# Fitting a minibinder to the exodeoxyribonuclease VII small subunit

How does a binder cover greasy side chains without burying the charges beside them? That is the problem posed by the exodeoxyribonuclease VII small subunit of a Bdellovibrionales bacterium, whose helices mix leucines, isoleucines and phenylalanines with acidic and basic residues. Our binder has 73 residues in two helices.

Target: MAQAAKKDASFEKNFQMLEKLSNELQDNKVSIDELVPRIKEALGAIKVCKNVLKQTKSQLSEIGREFEEIETEFDSEEDNVEE

Starting binder: SKKVEKAVKKAEKLKKKYKKKVKKEKKKKGGLLALLAIIIGDIVLALARRFPELFVEVAEEFFEIVEELEEEE

The two are predicted to dock like this:
């Protein structure tokens, strides 16, 4: 329970940091001395965001497959754009 | 210089592609991946404009992450 809430906060926190860095770079508020540490933090934040989304998608996909076993008869594929 | 210009164009194309994807999905959960790609593009563009020499060293890492996002589709 607490682990799931912590994961949501981790994504949002890292995404907000990425937005802040982008704005500060555009406003020329990041000195060259700060640039390398900020870039390393940004790369880490991107990886955290990617991992959270990937993990969440995998968990939801597994749950969805269990439900799809019941509905597969009617839901052949939505990418099938016959009409 | 030419490498920087090509990277800027690539980042602009990626932003357009993902903005279109976000608009189509209307902030659904799939849209979070697209929003992340857009912000990565914004950071790349800002680096290219402000710190072009450092941009060359890090741009490939940023684009590699975007490509990994696309492969999850």
């Amino acid at each position: 329970m607490a682990q799931a809430a912590k994961k949501d906060a981790s994504f949002e926190k890292n995404f907000q940091m990425l937005e802040k860095l982008s704005n500060e770079l555009q406003d020329n508020k990041v000195s060259i001395d700060e640039l390398v540490p900020r870039i390393k933090e940004a790369l880490g934040a991107i990886k955290v965001c990617k991992n959270v989304l990937k993990q969440t998608k995998s968990q939801l996909s597994e749950i969805g497959r269990e439900f799809e076993e019941i509905e597969t008869e009617f839901d052949s594929e939505e990418d099938n754009v016959e009409e | 210089s030419k490498k920087v210009e090509k990277a800027v164009k690539k980042a602009e194309k990626l932003k357009k592609k993902y903005k279109k994807k976000v608009k189509k999905e209307k902030k659904k959960k799939g849209g979070l991946l697209a929003l992340l790609a857009i912000i990565i593009g914004d950071i790349v563009l800002a680096l290219a404009r402000r710190f072009p020499e450092l941009f060359v060293e890090v741009a490939e890492e940023f684009f590699e992450i975007v490509e990994e996002l696309e492969e999850e589709e």

Every structure and binding effect here, however plausible, is computed rather than measured. Each step mutates the incumbent, the best design so far.

## 1. L33R

Problem: Could L33R weaken the interaction with the target?

Solution: Unlikely; predicted binding stays similar, and the incumbent stands. In the first helix, binder Leu33 rests on target Leu53, which arginine only grazes. That contact seems dispensable here.

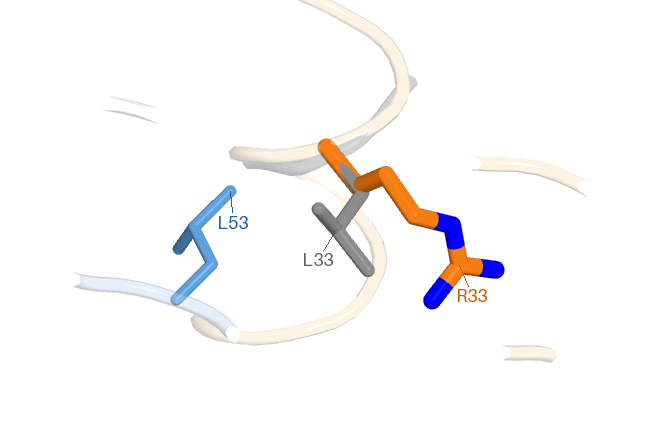
L33R beside target Leu53, with the old side chain gray, the new one orange and target residues blue. Each close-up shows one of several predicted models, with close polar atoms joined by dashes; the text counts only contacts that most of the models share.

## 2. L32N+E68D

Problem: Does L32N+E68D bind more tightly than the incumbent?

Solution: No, it is predicted to bind about as tightly, though its placement is too uncertain to read contacts. Originally, binder Leu32 covers target Phe11 and Leu53, and binder Glu68 pairs with target Lys50. Both originals stay.

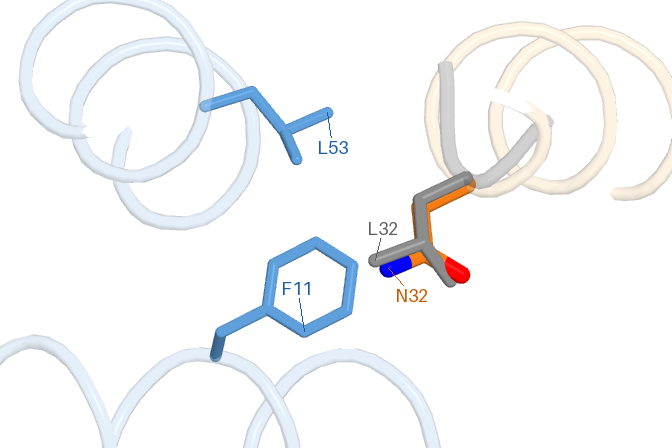
L32N with target Phe11 and Leu53.

## 3. L54V

Problem: Might you tell me whether L54V makes a weaker binder?

Solution: Not weaker; stronger, by prediction, so it becomes the incumbent. Early in the second helix, valine touches target Leu35 just as leucine did, while binder Arg50 loses its hydrogen bond to target Asn28. The contacts leave the gain unexplained.

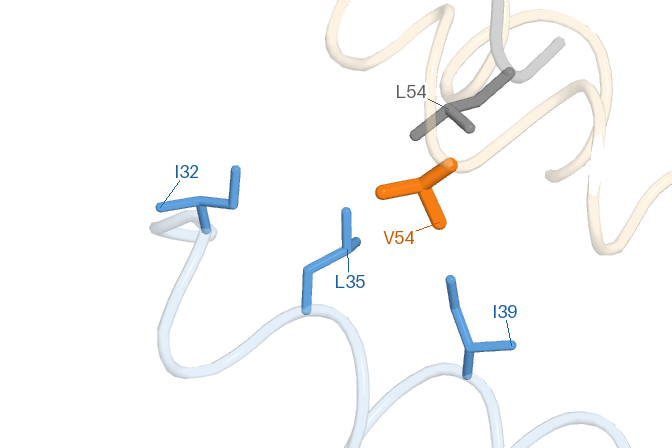
L54V among target Ile32, Leu35 and Ile39.

## 4. L35K

Problem: I'm curious: does L35K leave the target more firmly bound?

Solution: No, just as firmly in the model, so it is set aside. Binder Lys35 lies against target Phe15 as leucine did, its carbon chain probably standing in for the greasy side chain. Binder Arg50 regains its bond to target Asn28.

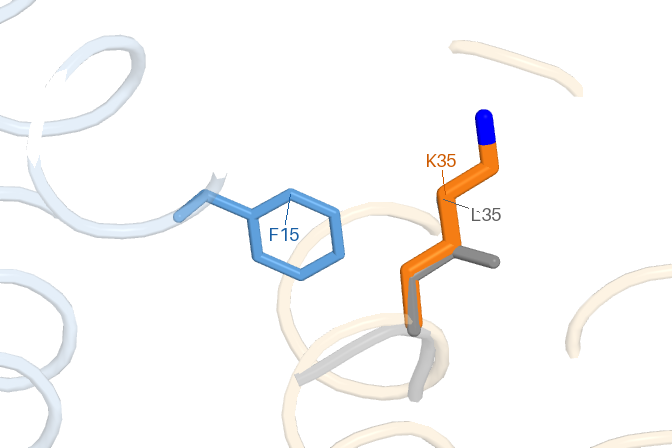
L35K against target Phe15.

## 5. E25Y+I43E

Problem: Could E25Y+I43E weaken the interaction?

Solution: Yes, it likely weakens it greatly, and no reliable pose emerges. Binder Glu25 has no steady partner, but binder Ile43 sits against target Leu18 and Ser22. Burying a carboxylate there is the likelier cost, though the mutations are not separated.

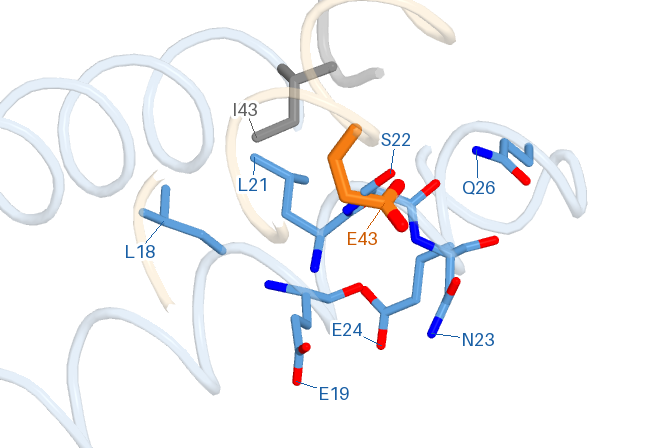
I43E, laid onto the earlier pose, near target Leu18, Leu21 and Ser22.

## 6. L36W+F62Y

Problem: Does L36W+F62Y bind more tightly than the incumbent?

Solution: No, far less tightly by prediction, with no dependable placement. Binder Leu36 fits against target Phe15 and Cys49, and binder Phe62 against target Ile39, Leu43 and Ile46. Tryptophan's bulk or tyrosine's hydroxyl could disrupt these nonpolar contacts.

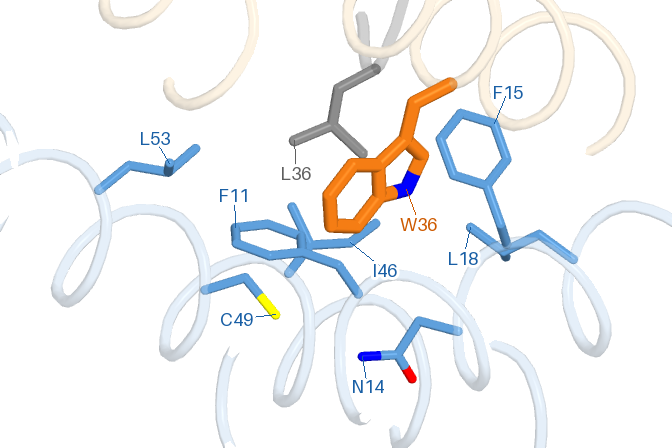
L36W among target Phe11, Phe15, Leu18 and Cys49.

## 7. K28H

Problem: I wonder, does K28H make this a weaker binder?

Solution: Not weaker, just equivalent in the prediction, and the incumbent stays. Neither lysine nor histidine at binder position 28 holds a steady target contact at this stage.

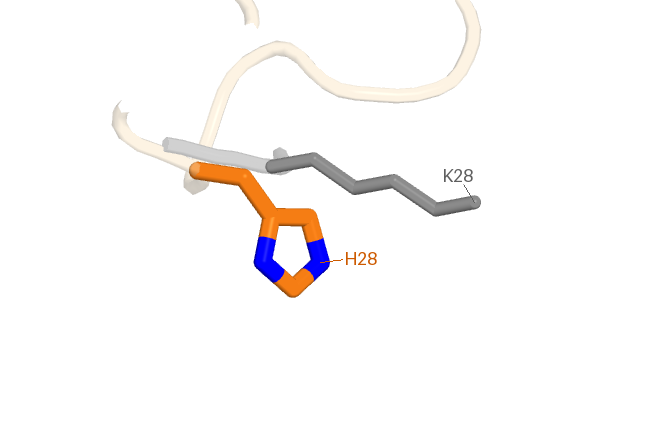
K28H, with no target residue near enough to draw.

## 8. E72L

Problem: Would you say E72L leaves the target more firmly bound?

Solution: Yes, more firmly in the model, and it is carried forward. Near the binder's C-terminus, Glu72 forms a salt bridge with target Lys54. Leucine gives that up but still leans on Lys54 and keeps the backbone hydrogen bond to target Lys57. Covering lysine's carbon chain may be worth more than an exposed charge pair.

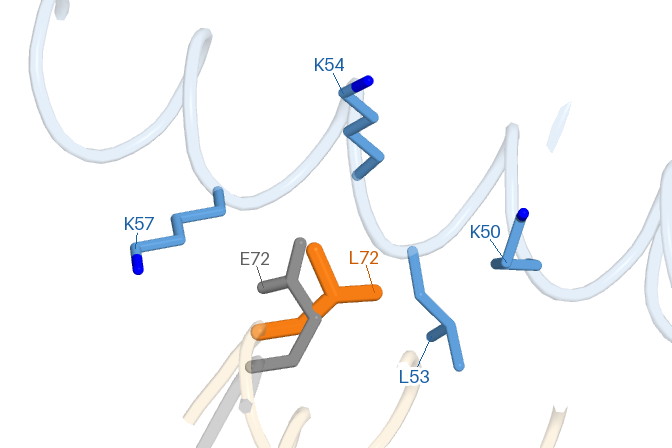
E72L with target Lys50, Leu53, Lys54 and Lys57.

## 9. F51Y+L69K

Problem: Could F51Y+L69K weaken the interaction?

Solution: Yes, it likely weakens it severely, leaving the pose unresolved. Binder Phe51, in the loop between the helices, nestles among target Leu25, Ile32 and Leu35, while binder Leu69 touches target Lys50. A hydroxyl in that greasy cluster, or a lysine facing a lysine, could be responsible.

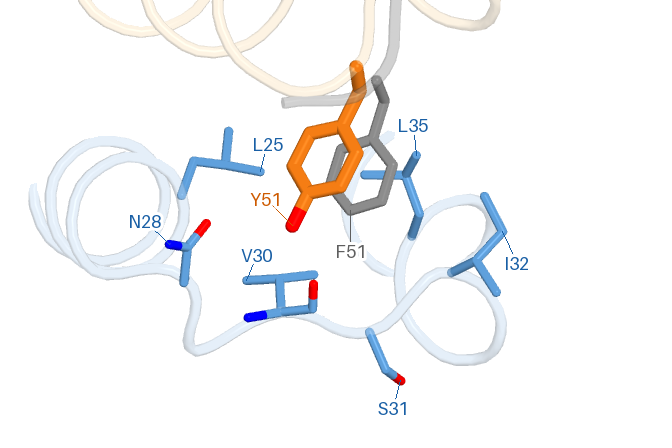
F51Y, laid onto the earlier pose, among target Leu25, Ile32 and Leu35.

## 10. L35M+I65S

Problem: Does L35M+I65S bind more tightly than the incumbent?

Solution: No, about as tightly by prediction, so neither mutation is kept. Binder Met35 preserves the contact with target Phe15. Binder Ser65 merely brushes target Ile46, where isoleucine packed, suggesting this position needs little bulk.

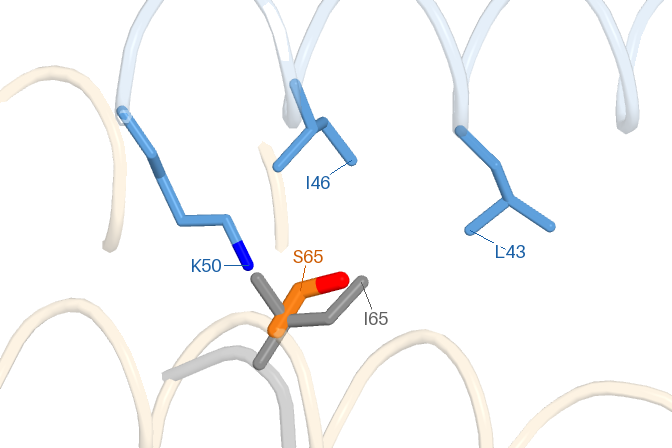
I65S near target Leu43, Ile46 and Lys50.

## 11. K29G+I39F

Problem: Might you tell me whether K29G+I39F makes a weaker binder?

Solution: Yes, a weaker one in the model. Glycine removes binder Lys29's contact with target Lys57 and may loosen the helix. Binder Phe39 meets target Phe15, Leu18 and Glu19, as isoleucine did, so its bulk brings no new partner. Binder Arg50 also loses a hydrogen bond to target Gln26's backbone.

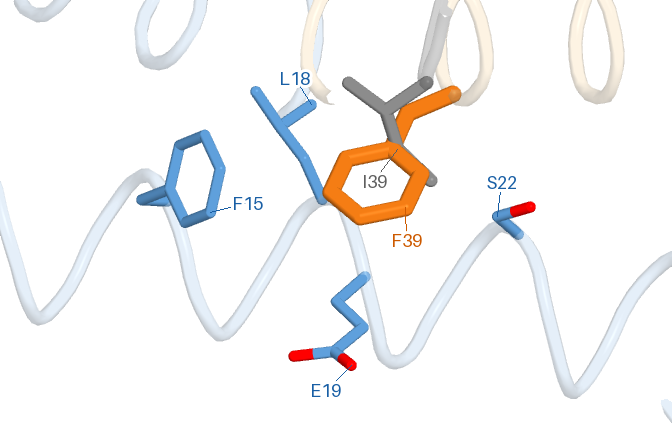
I39F with target Phe15, Leu18, Glu19 and Ser22.

## 12. K29F+I39V+I65T

Problem: I'm curious: does K29F+I39V+I65T leave the target more firmly bound?

Solution: Yes, more firmly by prediction, and all three enter the incumbent. Binder Phe29 spreads across target Leu53, Thr56 and Lys57, where lysine reached only Lys57. The smaller Val39 and Thr65 retain their predecessors' partners. Binder Tyr18 gains target Phe67, while binder Arg50 loses a bond to target Leu25's backbone. The ring's wider coverage may help, but it is not tested alone.

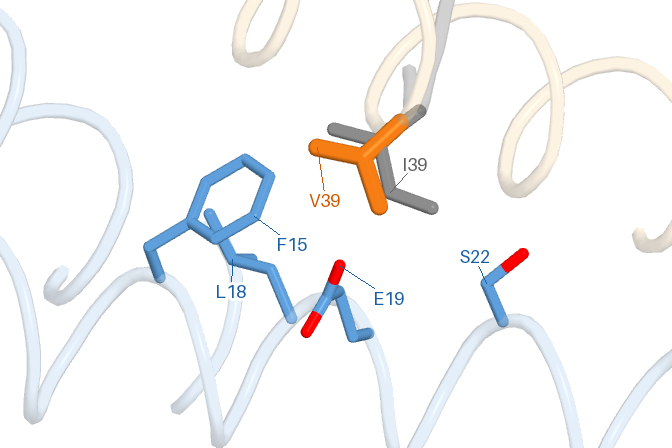
I39V with target Phe15, Leu18, Glu19 and Ser22.

## 13. I43W

Problem: Could I43W weaken the interaction?

Solution: Yes, it likely weakens it drastically, and the model cannot settle on a pose. Tryptophan probably overfills the space that binder Ile43 occupies against target Leu18 and Ser22. Together with step 5, this suggests a need for a compact, nonpolar side chain.

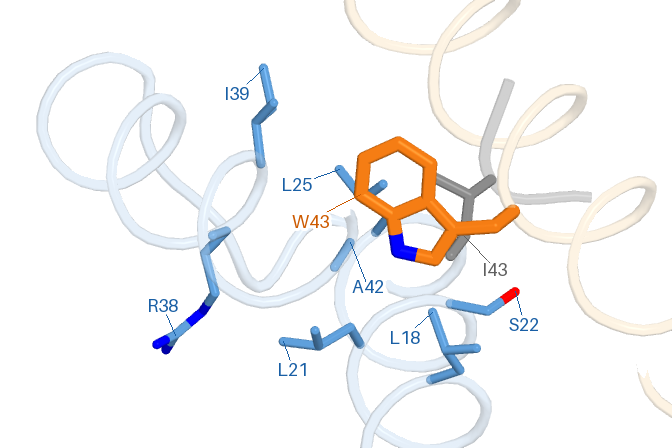
I43W among target Leu18, Leu21, Ser22 and Leu25.

## 14. R50Q

Problem: Does R50Q bind more tightly than the incumbent?

Solution: No, it is expected to bind just as tightly, so arginine stays. At the end of the first helix, binder Arg50 hydrogen-bonds to target Gln26's backbone. Glutamine bonds instead to target Asn28 and Leu25's backbone, so a neutral donor apparently suffices.

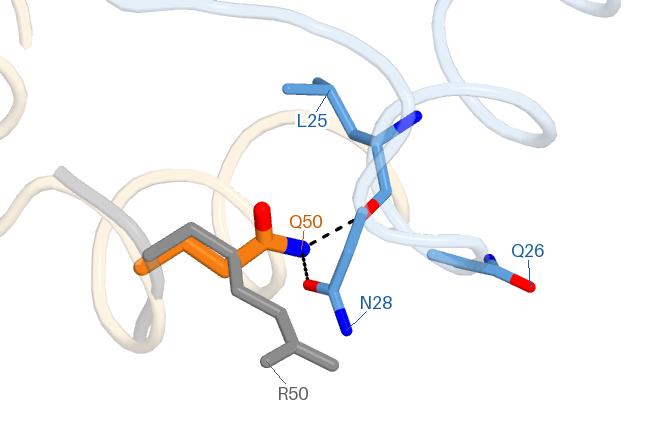
R50Q with target Leu25, Gln26 and Asn28.

## 15. K21M

Problem: I wonder, does K21M make this a weaker binder?

Solution: Not weaker, just equivalent by prediction, and it is not adopted. Binder position 21 has no steady target partner with either side chain. Nearby, binder Tyr18 picks up contacts with target Ile63, without evident benefit.

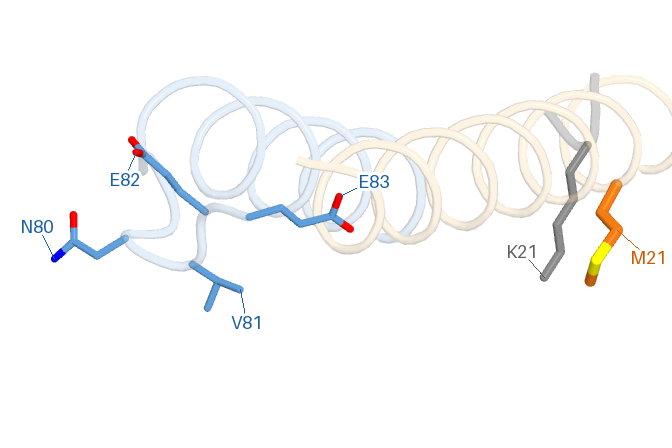
K21M near target Asn80, Val81, Glu82 and Glu83.

## 16. L32K+F62M

Problem: Would you say L32K+F62M leaves the target more firmly bound?

Solution: Yes, more firmly in the model, giving a new incumbent. Binder Lys32 keeps leucine's contact with target Phe11 and trades target Leu53 for a salt bridge with target Asp8. Binder Met62 retains only target Leu43 among phenylalanine's partners, and binder Leu33 leaves target Leu53. The charge pair may outweigh the lost packing, though neither mutation is isolated.

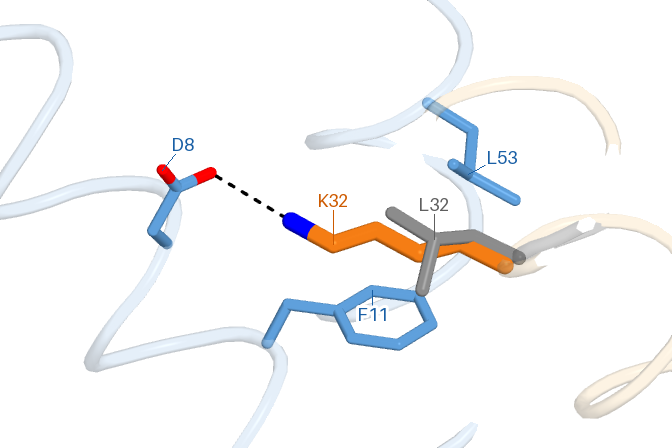
L32K with target Asp8, Phe11 and Leu53.

## 17. L35K+E73N

Problem: Could L35K+E73N weaken the interaction?

Solution: Unlikely; it should strengthen it, and both are kept. Binder Lys35 still lies on target Phe15, the terminal Asn73 only skims target Lys57 as glutamate did, and binder Leu33 regains target Leu53. L35K alone was neutral in step 4, so the gain may reflect E73N or the changed surroundings. The contacts do not decide.

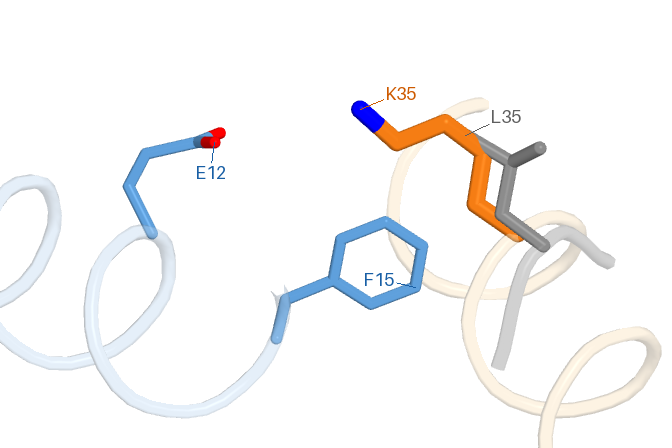
L35K with target Glu12 and Phe15.

## 18. K32L+I40V

Problem: Does K32L+I40V bind more tightly than the incumbent?

Solution: No, less tightly by prediction. Binder Leu32 recovers target Leu53 but forfeits the salt bridge to target Asp8, while binder Val40 still touches target Ile46. Other contacts shift both ways, with binder Ala11 leaving target Phe74. The result fits a useful Lys32, though shortening Ile40 could also cost.

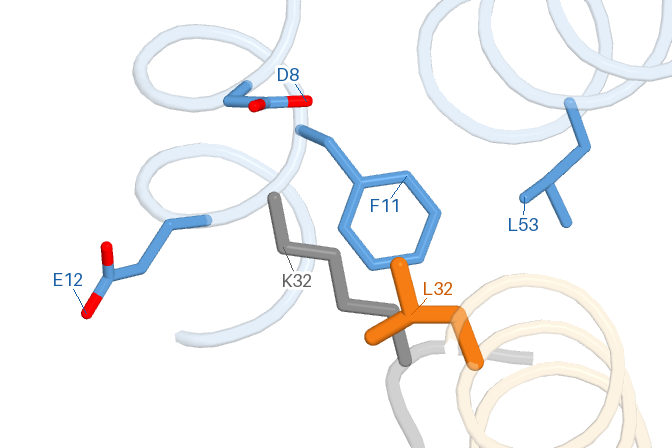
K32L with target Asp8, Phe11, Glu12 and Leu53.

## 19. K16E+K28V+L72E

Problem: Might you tell me whether K16E+K28V+L72E makes a weaker binder?

Solution: Yes, a far weaker one in the model. Binder position 16 has no steady partner either way. Binder Lys28, idle in step 7, now pairs with target Asp8, which valine cannot do. Binder Glu72 restores the salt bridge to target Lys54 but loses leucine's packing against target Leu53 and Lys57. Both losses plausibly contribute.

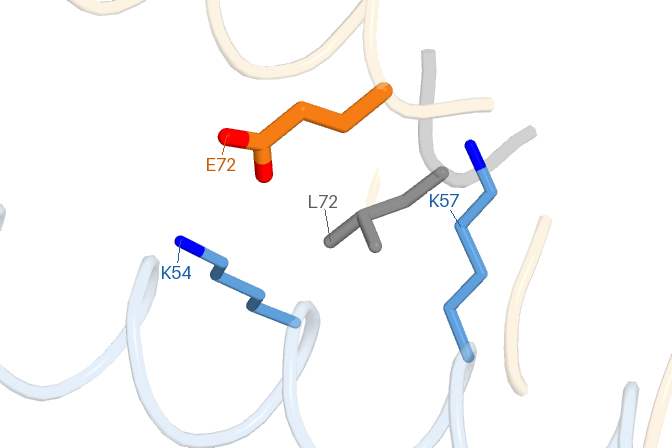
L72E by target Lys54 and Lys57, with the old binder laid onto the new pose.

## What this target wants

The best design is the incumbent from step 17, carrying K29F+L32K+L35K+I39V+L54V+F62M+I65T+E72L+E73N. It is predicted to bind far better than the start, with a confidently modelled interface.

Final binder: SKKVEKAVKKAEKLKKKYKKKVKKEKKKFGGKLAKLAIVIGDIVLALARRFPEVFVEVAEEMFETVEELEELN

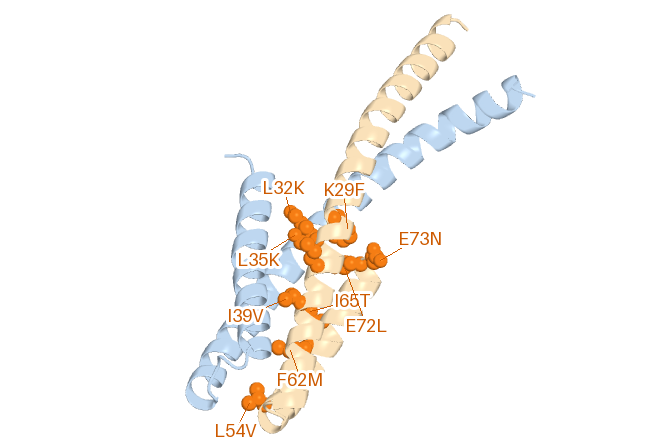
The final complex, target pale blue and binder pale orange, with side chains that differ from the start as orange spheres.

The predictions favor a closely fitted nonpolar core. Binder Leu36, Val39, Ile40, Ile43, Leu47, Phe51 and Val54 cover a strip that includes target Phe15, Leu18, Leu25, Leu35, Ile46 and Cys49. Binder Phe29 and Leu72 extend it over target Leu53 and Lys57, and binder Tyr18 meets target Phe67.

At the edges, they favor lysines at binder positions 28 and 32 facing target Asp8, with further salt bridges from binder Lys15 and Lys19 to target Glu71 and from binder Glu68 to target Lys50. Position 50 accepts either hydrogen-bond donor tried, position 35 accepts several long side chains, and position 65 can be small.

They disfavor tryptophan at binder position 43 and glutamate at 72. With less certainty, because these mutations came in pairs, they also warn against charge at 43 or 69, extra bulk at 36 or 39, glycine at 29, and hydroxyls on the rings at 51 or 62.